Design review: a 90-residue minibinder for the Tepidibacter DUF2922 domain

The target is a DUF2922 domain-containing protein from Tepidibacter.

Target sequence: MEKRLDMKFVKSDGKKVTVKVHSLKDDVDDSAIDALMDYIVSKNLFKFSGESIVKKESAEIVTTQTENVHIN
Starting binder sequence: GAVLLAFLLAGLDKIPPKSRREIKKNFEPAKPLFDKKKKGKIIIRNKNGKELLIIRKTSEDTVDFIPKPVTKEDMEEDEELDVEYVEEEQ

Co-folded model of the target and the binder:
């Protein structure tokens, strides 16, 4: 079972961008994610087409499972 | 900054203080990541050349943080990190 964190933000032009964190640990809680998103906004670490991230919008954890199917 | 937090979320909260400083030096310049490129990746390696984190711009509006499997030894004594920018087609 593998988890990916998808964080959505709003740029200064009102358009939306996504930052994804692969291989997320199972014990990460919502407050740690919220703090990460606040840090990304406050440090202005990314630009997308020259626009800076100005606020957080939402976050999702996407979980992927693979099950083997027995065949004869 | 965000690189370090991505490691912490992936359970690498034991990153040595010296490695945290080096990450700050590489990502604290006045320039934001991916300012002028639509696609590409940044590969962060320890002094032995082992990949620790890939930051990949996969589309105009999406960035992926891809932590690599590492041991505590890979993170414990790393005073220097190598940062490589690679342009990609996606």

The structures here are models, and every effect on binding is a computed estimate that no experiment has yet tested.

Round 1. The substitutions were Leu5Ala, in the binder's first helix, and Phe65Asn, in its third strand. Leu5 packed against target Leu36 and Tyr39. Phe65 lay on target Val19, Val21 and Phe46, while its backbone paired with Lys20 and His22. The model said that Leu5Ala with Phe65Asn would greatly weaken the interface with the target. No reliable placement of the new side chains came out of the modeling, so their contacts are unknown. A likely reason is that both substitutions gave up hydrophobic bulk facing hydrophobic target residues, though the pair cannot be separated. The starting design remained the incumbent.

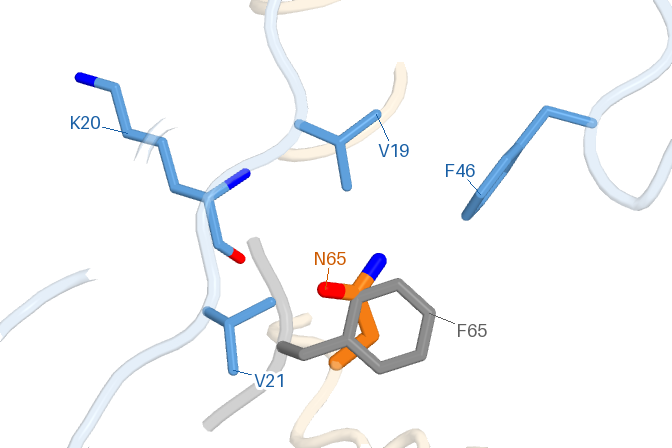
Close-up of Phe65Asn with target residues Val19, Lys20, Val21 and Phe46; the old side chain is gray, the new one orange and the target's residues blue. Dashes in these pictures mark polar contacts in a single prediction; the description keeps to bonds found in a majority of the models.

Round 2. Three substitutions came together: Leu9Asn in the first helix, Pro32Ala in the second helix and Lys57Glu in the second strand. Leu9 packed on target Val28 and Leu36, Pro32 rested on target Lys47, and Lys57 only grazed target Phe48 and Ser49. Leu9Asn, Pro32Ala and Lys57Glu in the binder: predicted to be a poorer binder than the incumbent. The new contacts could not be modeled with confidence. Asparagine is polar, and probably suited the hydrophobic surroundings of position 9 badly, but the other two substitutions may have contributed. The starting design was kept.

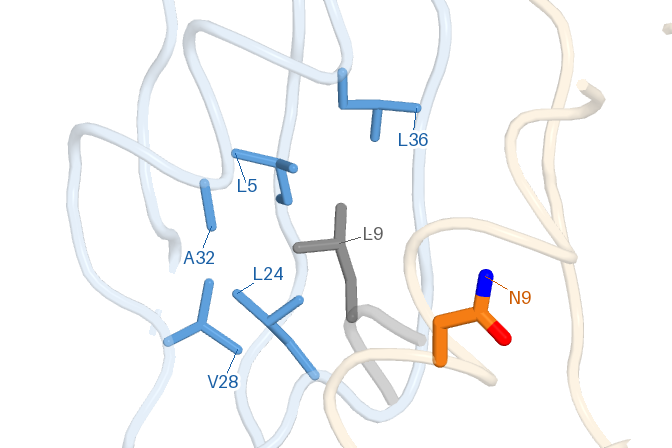
Close-up of Leu9Asn, laid onto the earlier design's pose, with target residues Leu5, Leu24, Val28, Ala32 and Leu36.

Round 3. The substitutions were Pro32Ser in the second helix and Asp61Asn in the loop before the third strand. Pro32 packed on target Lys47; Asp61 packed on target Val17 and paired through its backbone with Thr18. Pro32Ser with Asp61Asn was evaluated for its effect on binding to the target, and the predicted call was strongly favorable. Ser32 had no lasting contact with the target. Asn61 kept what Asp61 had and added a hydrogen bond to target Lys11. Elsewhere, binder Lys31 gained a hydrogen bond to the backbone of Leu45, and binder Glu60 both packed on and hydrogen-bonded to Ser49. The new polar contacts may explain the gain, but the share of each substitution is unknown. Ser32 and Asn61 were carried forward in the new incumbent.

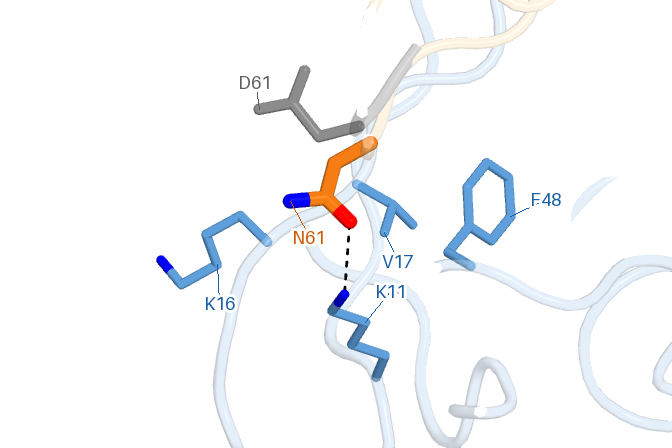
Close-up of Asp61Asn with target residues Lys11, Lys16, Val17 and Phe48.

Round 4. Leu9Phe, in the first helix, was paired with Asp35Trp, near the end of the second. Leu9 packed on target Val28 and Leu36 and made a backbone hydrogen bond with Lys25; Asp35 packed on target Lys47. With Leu9Phe and Asp35Trp, the binder was predicted to hold the target less firmly. Phe9 actually touched more of the target, reaching Leu24, Val28, Ala32, Ile33 and Leu36, and Trp35 moved onto Phe46 and Phe48. Against that, Lys31 lost its bond to the backbone of Leu45, and Phe65 lost Val21. One plausible cost was the loss of a negative charge beside target Lys47. The incumbent stood.

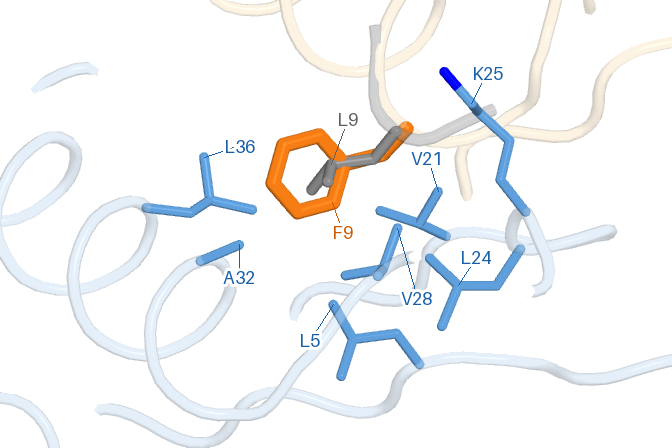
Close-up of Leu9Phe with target residues Leu5, Val21, Leu24, Lys25, Val28, Ala32 and Leu36.

Round 5. The substitutions were Asp35Tyr in the second helix and Asp64Leu in the third strand. Asp35 packed on target Lys47; Asp64 packed on target Lys20 and His22 and hydrogen-bonded to His22. According to the prediction, Asp35Tyr with Asp64Leu made the binder much worse at holding the target. Neither new side chain could be placed confidently. Both substitutions removed a negative charge next to a target lysine, which probably hurt, although the two effects cannot be told apart. The incumbent was unchanged.

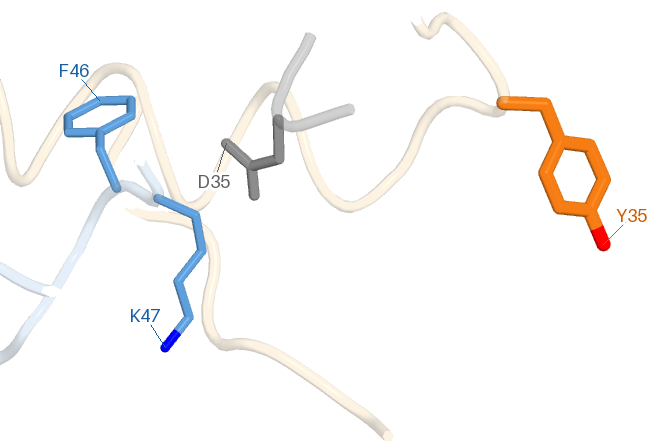
Close-up of Asp35Tyr, laid onto the earlier design's pose, with target residues Phe46 and Lys47.

Round 6. Glu60Gln, in the loop before the third strand, was combined with Asp64Trp, within that strand. Glu60 packed on and hydrogen-bonded to target Ser49; Asp64 packed on target Lys20 and His22, with a hydrogen bond to His22. The model said that Glu60Gln with Asp64Trp would weaken the interface with the target. Gln60 kept the hydrogen bond but not the packing. Trp64 packed on Arg4, Lys20 and His22 without the hydrogen bond. Further away, Leu9 lost Val28 and its backbone bond with Lys25, and Asp35 lost Lys47. Tryptophan's extra surface probably did not make up for the lost charge and hydrogen bond at position 64. The incumbent stayed in place.

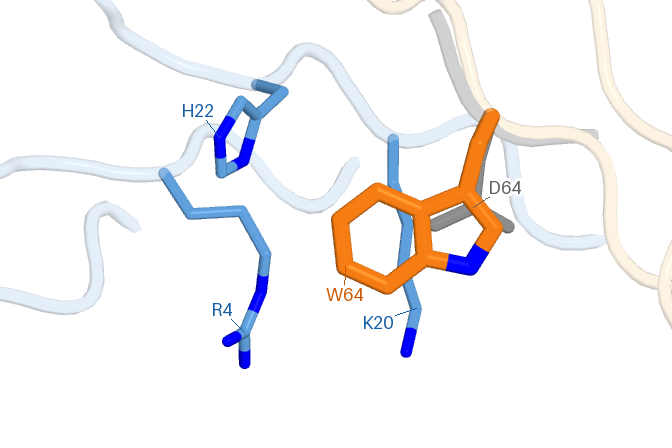
Close-up of Asp64Trp with target residues Arg4, Lys20 and His22.

Round 7. Two neighbors in the third strand changed: Thr62Tyr and Val63Trp. Thr62 packed on target Lys20, while Val63 packed on target Phe48 and paired through its backbone with Thr18 and Lys20. Thr62Tyr and Val63Trp in the binder: predicted to be a far poorer binder than the incumbent. The altered contacts could not be resolved. Two large aromatic rings in place of small side chains may have crowded the strand against the target. Neither substitution was kept.

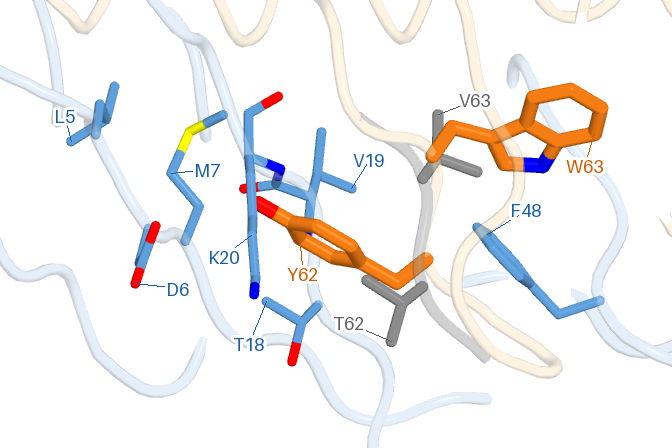
Close-up of Val63Trp and Thr62Tyr, laid onto the earlier design's pose, with target residues Leu5, Asp6, Met7, Thr18, Val19, Lys20 and Phe48.

Round 8. The loop substitutions Glu60Pro and Asn61Asp were tried, the second restoring the starting residue. Glu60 packed on and hydrogen-bonded to target Ser49; Asn61 hydrogen-bonded to target Lys11, packed on Val17 and paired with the backbone of Thr18. Glu60Pro with Asn61Asp was evaluated for its effect on binding to the target, and the predicted call was unfavorable. Pro60 merely skimmed Phe48 and Ser49. Asp61 kept Val17 and Thr18 but lost Lys11. Proline's side chain cannot hydrogen-bond, which fits the loss at Ser49, but the two substitutions were not separated. The incumbent held its place.

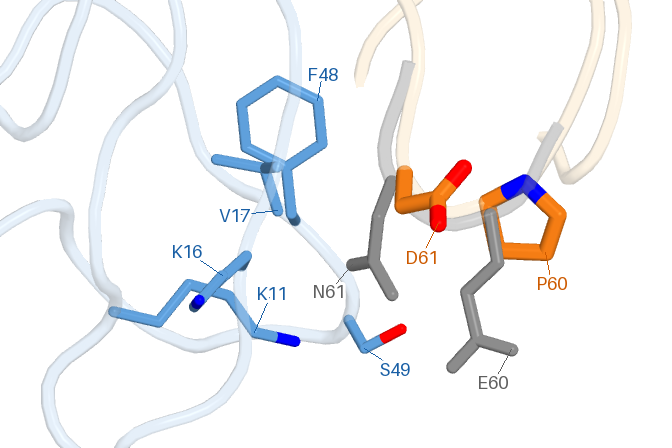
Close-up of Asn61Asp and Glu60Pro with target residues Lys11, Lys16, Val17, Phe48 and Ser49.

Round 9. Asn61Trp, in the loop, joined Phe65Ala, in the third strand. Asn61 had its contacts with target Lys11, Val17 and Thr18; Phe65 packed on target Val19, Val21 and Phe46 and paired with the backbone of Lys20 and His22. With Asn61Trp and Phe65Ala, the binder was predicted to hold the target much less firmly. The model gave no trustworthy view of the new contacts. Alanine is probably too small to cover the hydrophobic patch that phenylalanine had covered, though Trp61 may share the blame. The incumbent was retained.

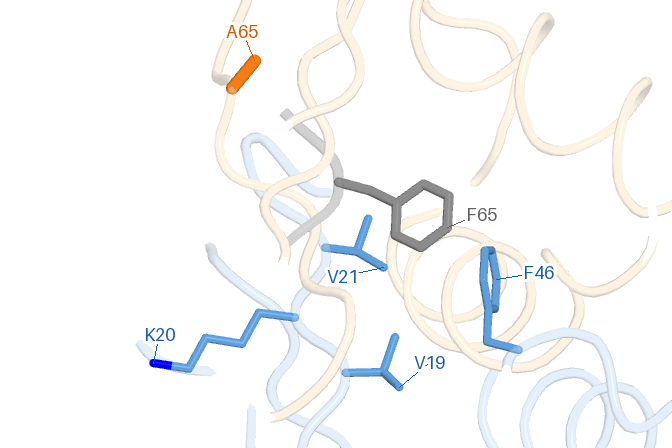
Close-up of Phe65Ala, laid onto the earlier design's pose, with target residues Val19, Lys20, Val21 and Phe46.

Round 10. Three substitutions were made: Leu8Tyr and Ala10Ser in the first helix, and Asn61Thr in the loop. Leu8 just brushed target Lys25, and Ala10 made only marginal contact with target His22, Ser23 and Lys25. Asn61 was bonded to target Lys11 and Thr18 and packed on Val17. According to the prediction, Leu8Tyr, Ala10Ser and Asn61Thr together made the binder worse at holding the target. Tyr8 and Ser10 still made only slight contact. Thr61 kept Val17 and Thr18 but not Lys11, and neighboring Glu60 lost Ser49 altogether. Threonine lacks asparagine's amide, a likely reason for the missing Lys11 bond. The incumbent did not change.

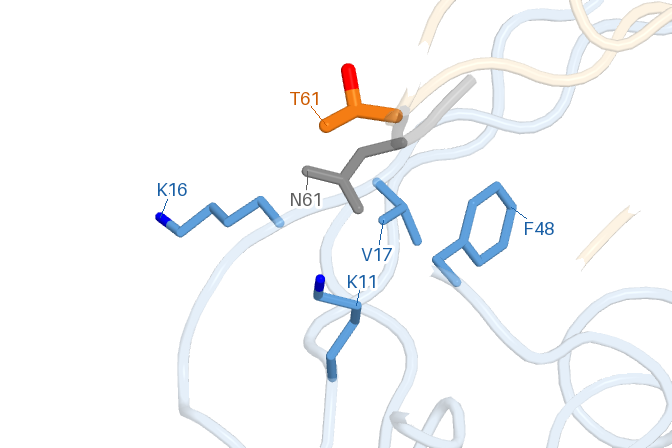
Close-up of Asn61Thr with target residues Lys11, Lys16, Val17 and Phe48.

Round 11. The substitutions were Leu5Met in the first helix and Asp35Glu in the second. Leu5 packed on target Leu36 and Tyr39, and Asp35 on target Lys47. The model said that Leu5Met with Asp35Glu would strengthen the interface with the target. Met5 touched the same residues as Leu5. Glu35 packed on Phe46 as well as Lys47 and hydrogen-bonded to the backbone of Lys47, while Phe65 lost Phe46. Glutamate keeps aspartate's charge on a longer side chain, which may account for the added reach. Met5 and Glu35 joined Ser32 and Asn61 in the new incumbent.

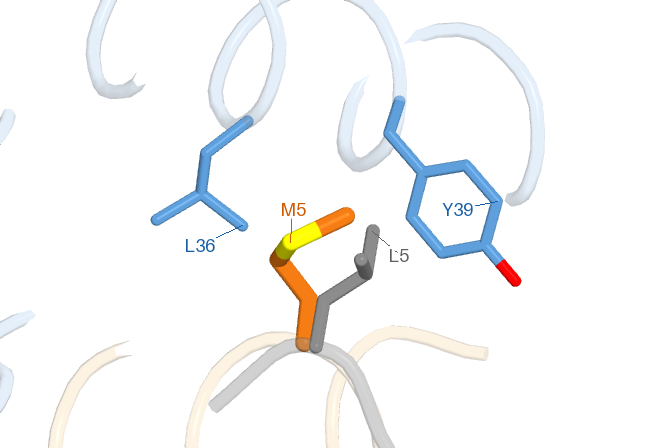
Close-up of Leu5Met with target residues Leu36 and Tyr39.

Round 12. Ala10Trp, in the first helix, came with Phe27Trp, in the second. Ala10 barely met target Lys25, and Phe27 packed on target Phe46. Ala10Trp and Phe27Trp in the binder: predicted to be a poorer binder than the incumbent. Trp10 found no stable contact, and Trp27 still packed on Phe46. The whole pose moved: Phe34 gained Phe48 and a backbone bond with Ser49, but Ala2 lost Leu45, Leu9 lost Leu36, and Lys31 lost its bond to the backbone of Leu45. The added bulk may have forced that shift; which tryptophan was responsible is unclear. Both were dropped.

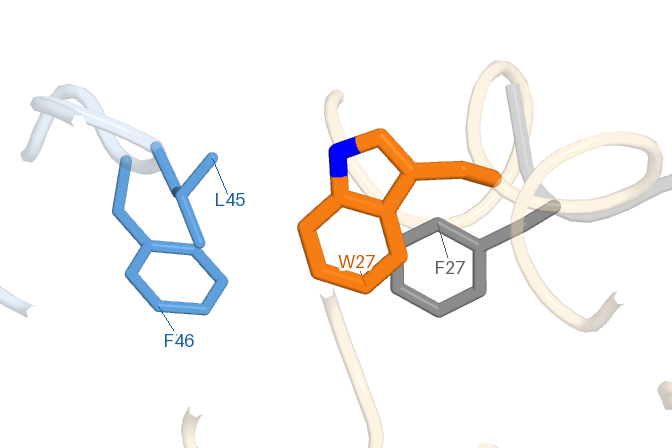
Close-up of Phe27Trp with target residues Leu45 and Phe46.

Round 13. Leu9Ile, in the first helix, was paired with Glu35Ser, in the second. Leu9 packed on target Leu36. Glu35 packed on target Phe46 and Lys47 and hydrogen-bonded to the backbone of Lys47. Leu9Ile with Glu35Ser was evaluated for its effect on binding to the target, and the predicted call was unfavorable. Ile9 packed on Ile40 instead, and Ser35 had only a fleeting touch on Lys47 and Ser49. Phe34 gained Phe48 and a backbone bond with Ser49, but Lys31 lost its contacts with Leu45 and Phe46, and Glu60 lost its packing on Ser49. Serine is short and uncharged, a probable handicap beside Lys47. The incumbent was left as it was.

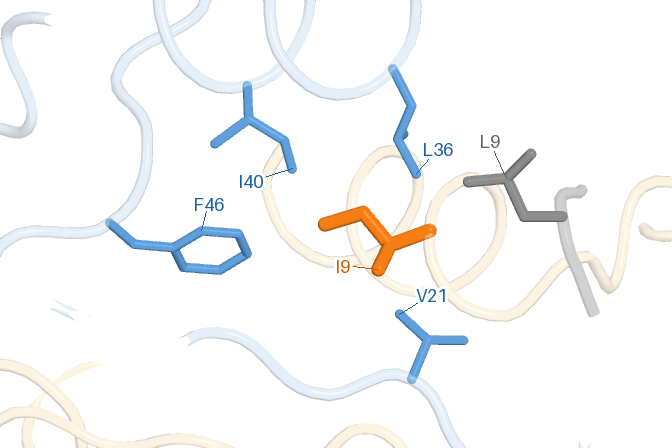
Close-up of Leu9Ile, the old binder laid onto the new pose, with target residues Val21, Leu36, Ile40 and Phe46.

Round 14. The substitutions were Lys31Trp in the second helix and Pro67Ala at the end of the third strand. Lys31 packed on target Phe46 and hydrogen-bonded to the backbone of Leu45; Pro67 packed on target His22 and Ser23. With Lys31Trp and Pro67Ala, the binder was predicted to hold the target less firmly. Trp31 packed on Phe46 and Phe48 and bonded to the backbone of Lys47, while Ala67 only skirted Ser23. Glu35 swapped its contacts with Phe46 and Lys47 for hydrogen bonds at Ser49 and Gly50, and Phe34 lost Phe46. With gains and losses on both sides, the contacts do not clearly explain the result. Lys31 and Pro67 stayed.

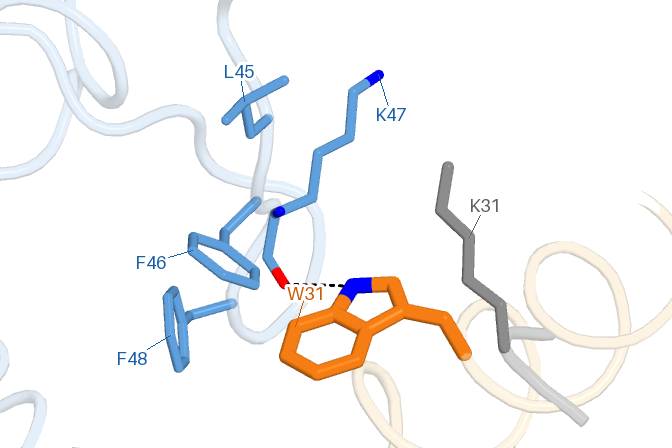
Close-up of Lys31Trp with target residues Leu45, Phe46, Lys47 and Phe48.

Round 15. Met5Val, in the first helix, was tried with the loop substitutions Glu60Asp and Asn61Asp. Met5 packed on target Leu36 and Tyr39; Glu60 packed on and bonded to target Ser49; Asn61 held target Lys11, Val17 and Thr18. According to the prediction, Met5Val, Glu60Asp and Asn61Asp together made the binder worse at holding the target. Val5 had no steady contact, Asp60 only grazed Phe48, and Asp61 lost Lys11 while keeping Val17 and Thr18. Phe65 gained Phe46, but Phe27 and Glu35 lost it; Thr62 traded Thr18 for Lys20. Valine and aspartate are shorter than the residues they replaced, so reach was probably lost. The incumbent remained.

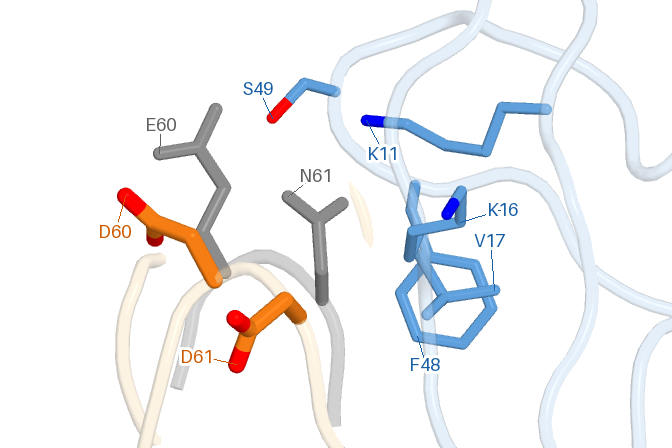
Close-up of Asn61Asp and Glu60Asp with target residues Lys11, Lys16, Val17, Phe48 and Ser49.

Round 16. Leu4Lys and Leu9Ile, in the first helix, were combined with Lys37Glu, in the loop after the second. Leu4 and Lys37 had no steady contact with the target, and Leu9 packed on target Leu36. The model said that Leu4Lys, Leu9Ile and Lys37Glu together would strengthen the interface with the target. Lys4 and Glu37 still made no lasting contact, while Ile9 packed on Ile40. Met5 gained Lys43, Leu8 gained Tyr39 and Ile42 gained Phe46, against the loss of Leu45 by Ala2. Isoleucine keeps position 9 hydrophobic, which may help, but the contacts do not show what Lys4 or Glu37 added. All three were carried forward.

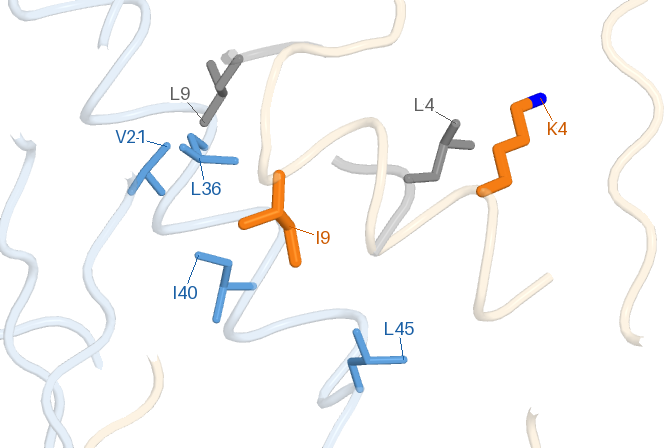
Close-up of Leu9Ile and Leu4Lys, the old binder laid onto the new pose, with target residues Val21, Leu36, Ile40 and Leu45.

The round 16 design was the overall best, predicted to be far better than the start. It carries Lys4, Met5, Ile9, Ser32, Glu35, Glu37 and Asn61.

Final binder sequence: GAVKMAFLIAGLDKIPPKSRREIKKNFEPAKSLFEKEKKGKIIIRNKNGKELLIIRKTSENTVDFIPKPVTKEDMEEDEELDVEYVEEEQ

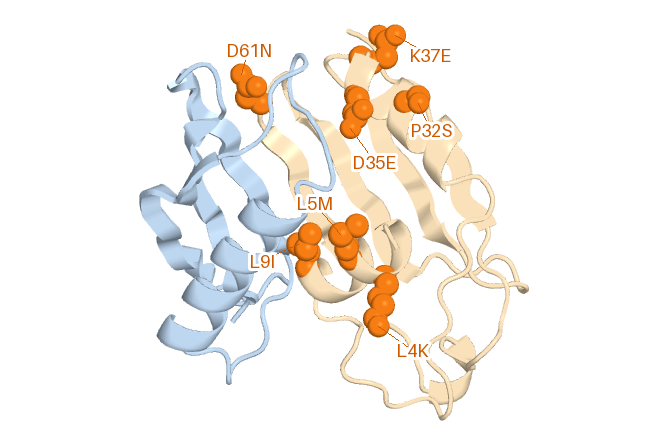
The whole final complex, with the target pale blue, the binder pale orange and the side chains that differ from the start shown as orange spheres.

What this target wants from a binder, as far as the predictions go, is a third strand paired along target Thr18 to His22, with helices covering the hydrophobic residues beside it. In that strand, they favor keeping Phe65 against Val19 and Val21; both smaller or more polar replacements came in rounds with large losses. Asp64 suits Lys20 and His22, and neither leucine nor tryptophan replaced it successfully. Thr62 and Val63 are best left small, on the evidence of one joint trial.

In the preceding loop, Glu60 and Asn61 are favored for reaching Ser49 and Lys11. Every replacement of either lost out, though always in company. In the second helix, position 35 wants an acid near Lys47: glutamate appeared in a gain, while tryptophan, tyrosine and serine all appeared in losses. Phe27 and Lys31 are also safer kept, on thinner evidence.

In the first helix, position 5 favors a long hydrophobic side chain, leucine or methionine, over alanine or valine. Position 9 favors leucine or isoleucine; asparagine and phenylalanine fell in losing rounds, and isoleucine itself lost once, alongside Glu35Ser. The main things to avoid are lost acids beside the target's lysines, shortened hydrophobic side chains, and added aromatic bulk that is judged by contact alone. Since no substitution was tested by itself, each of these preferences remains provisional.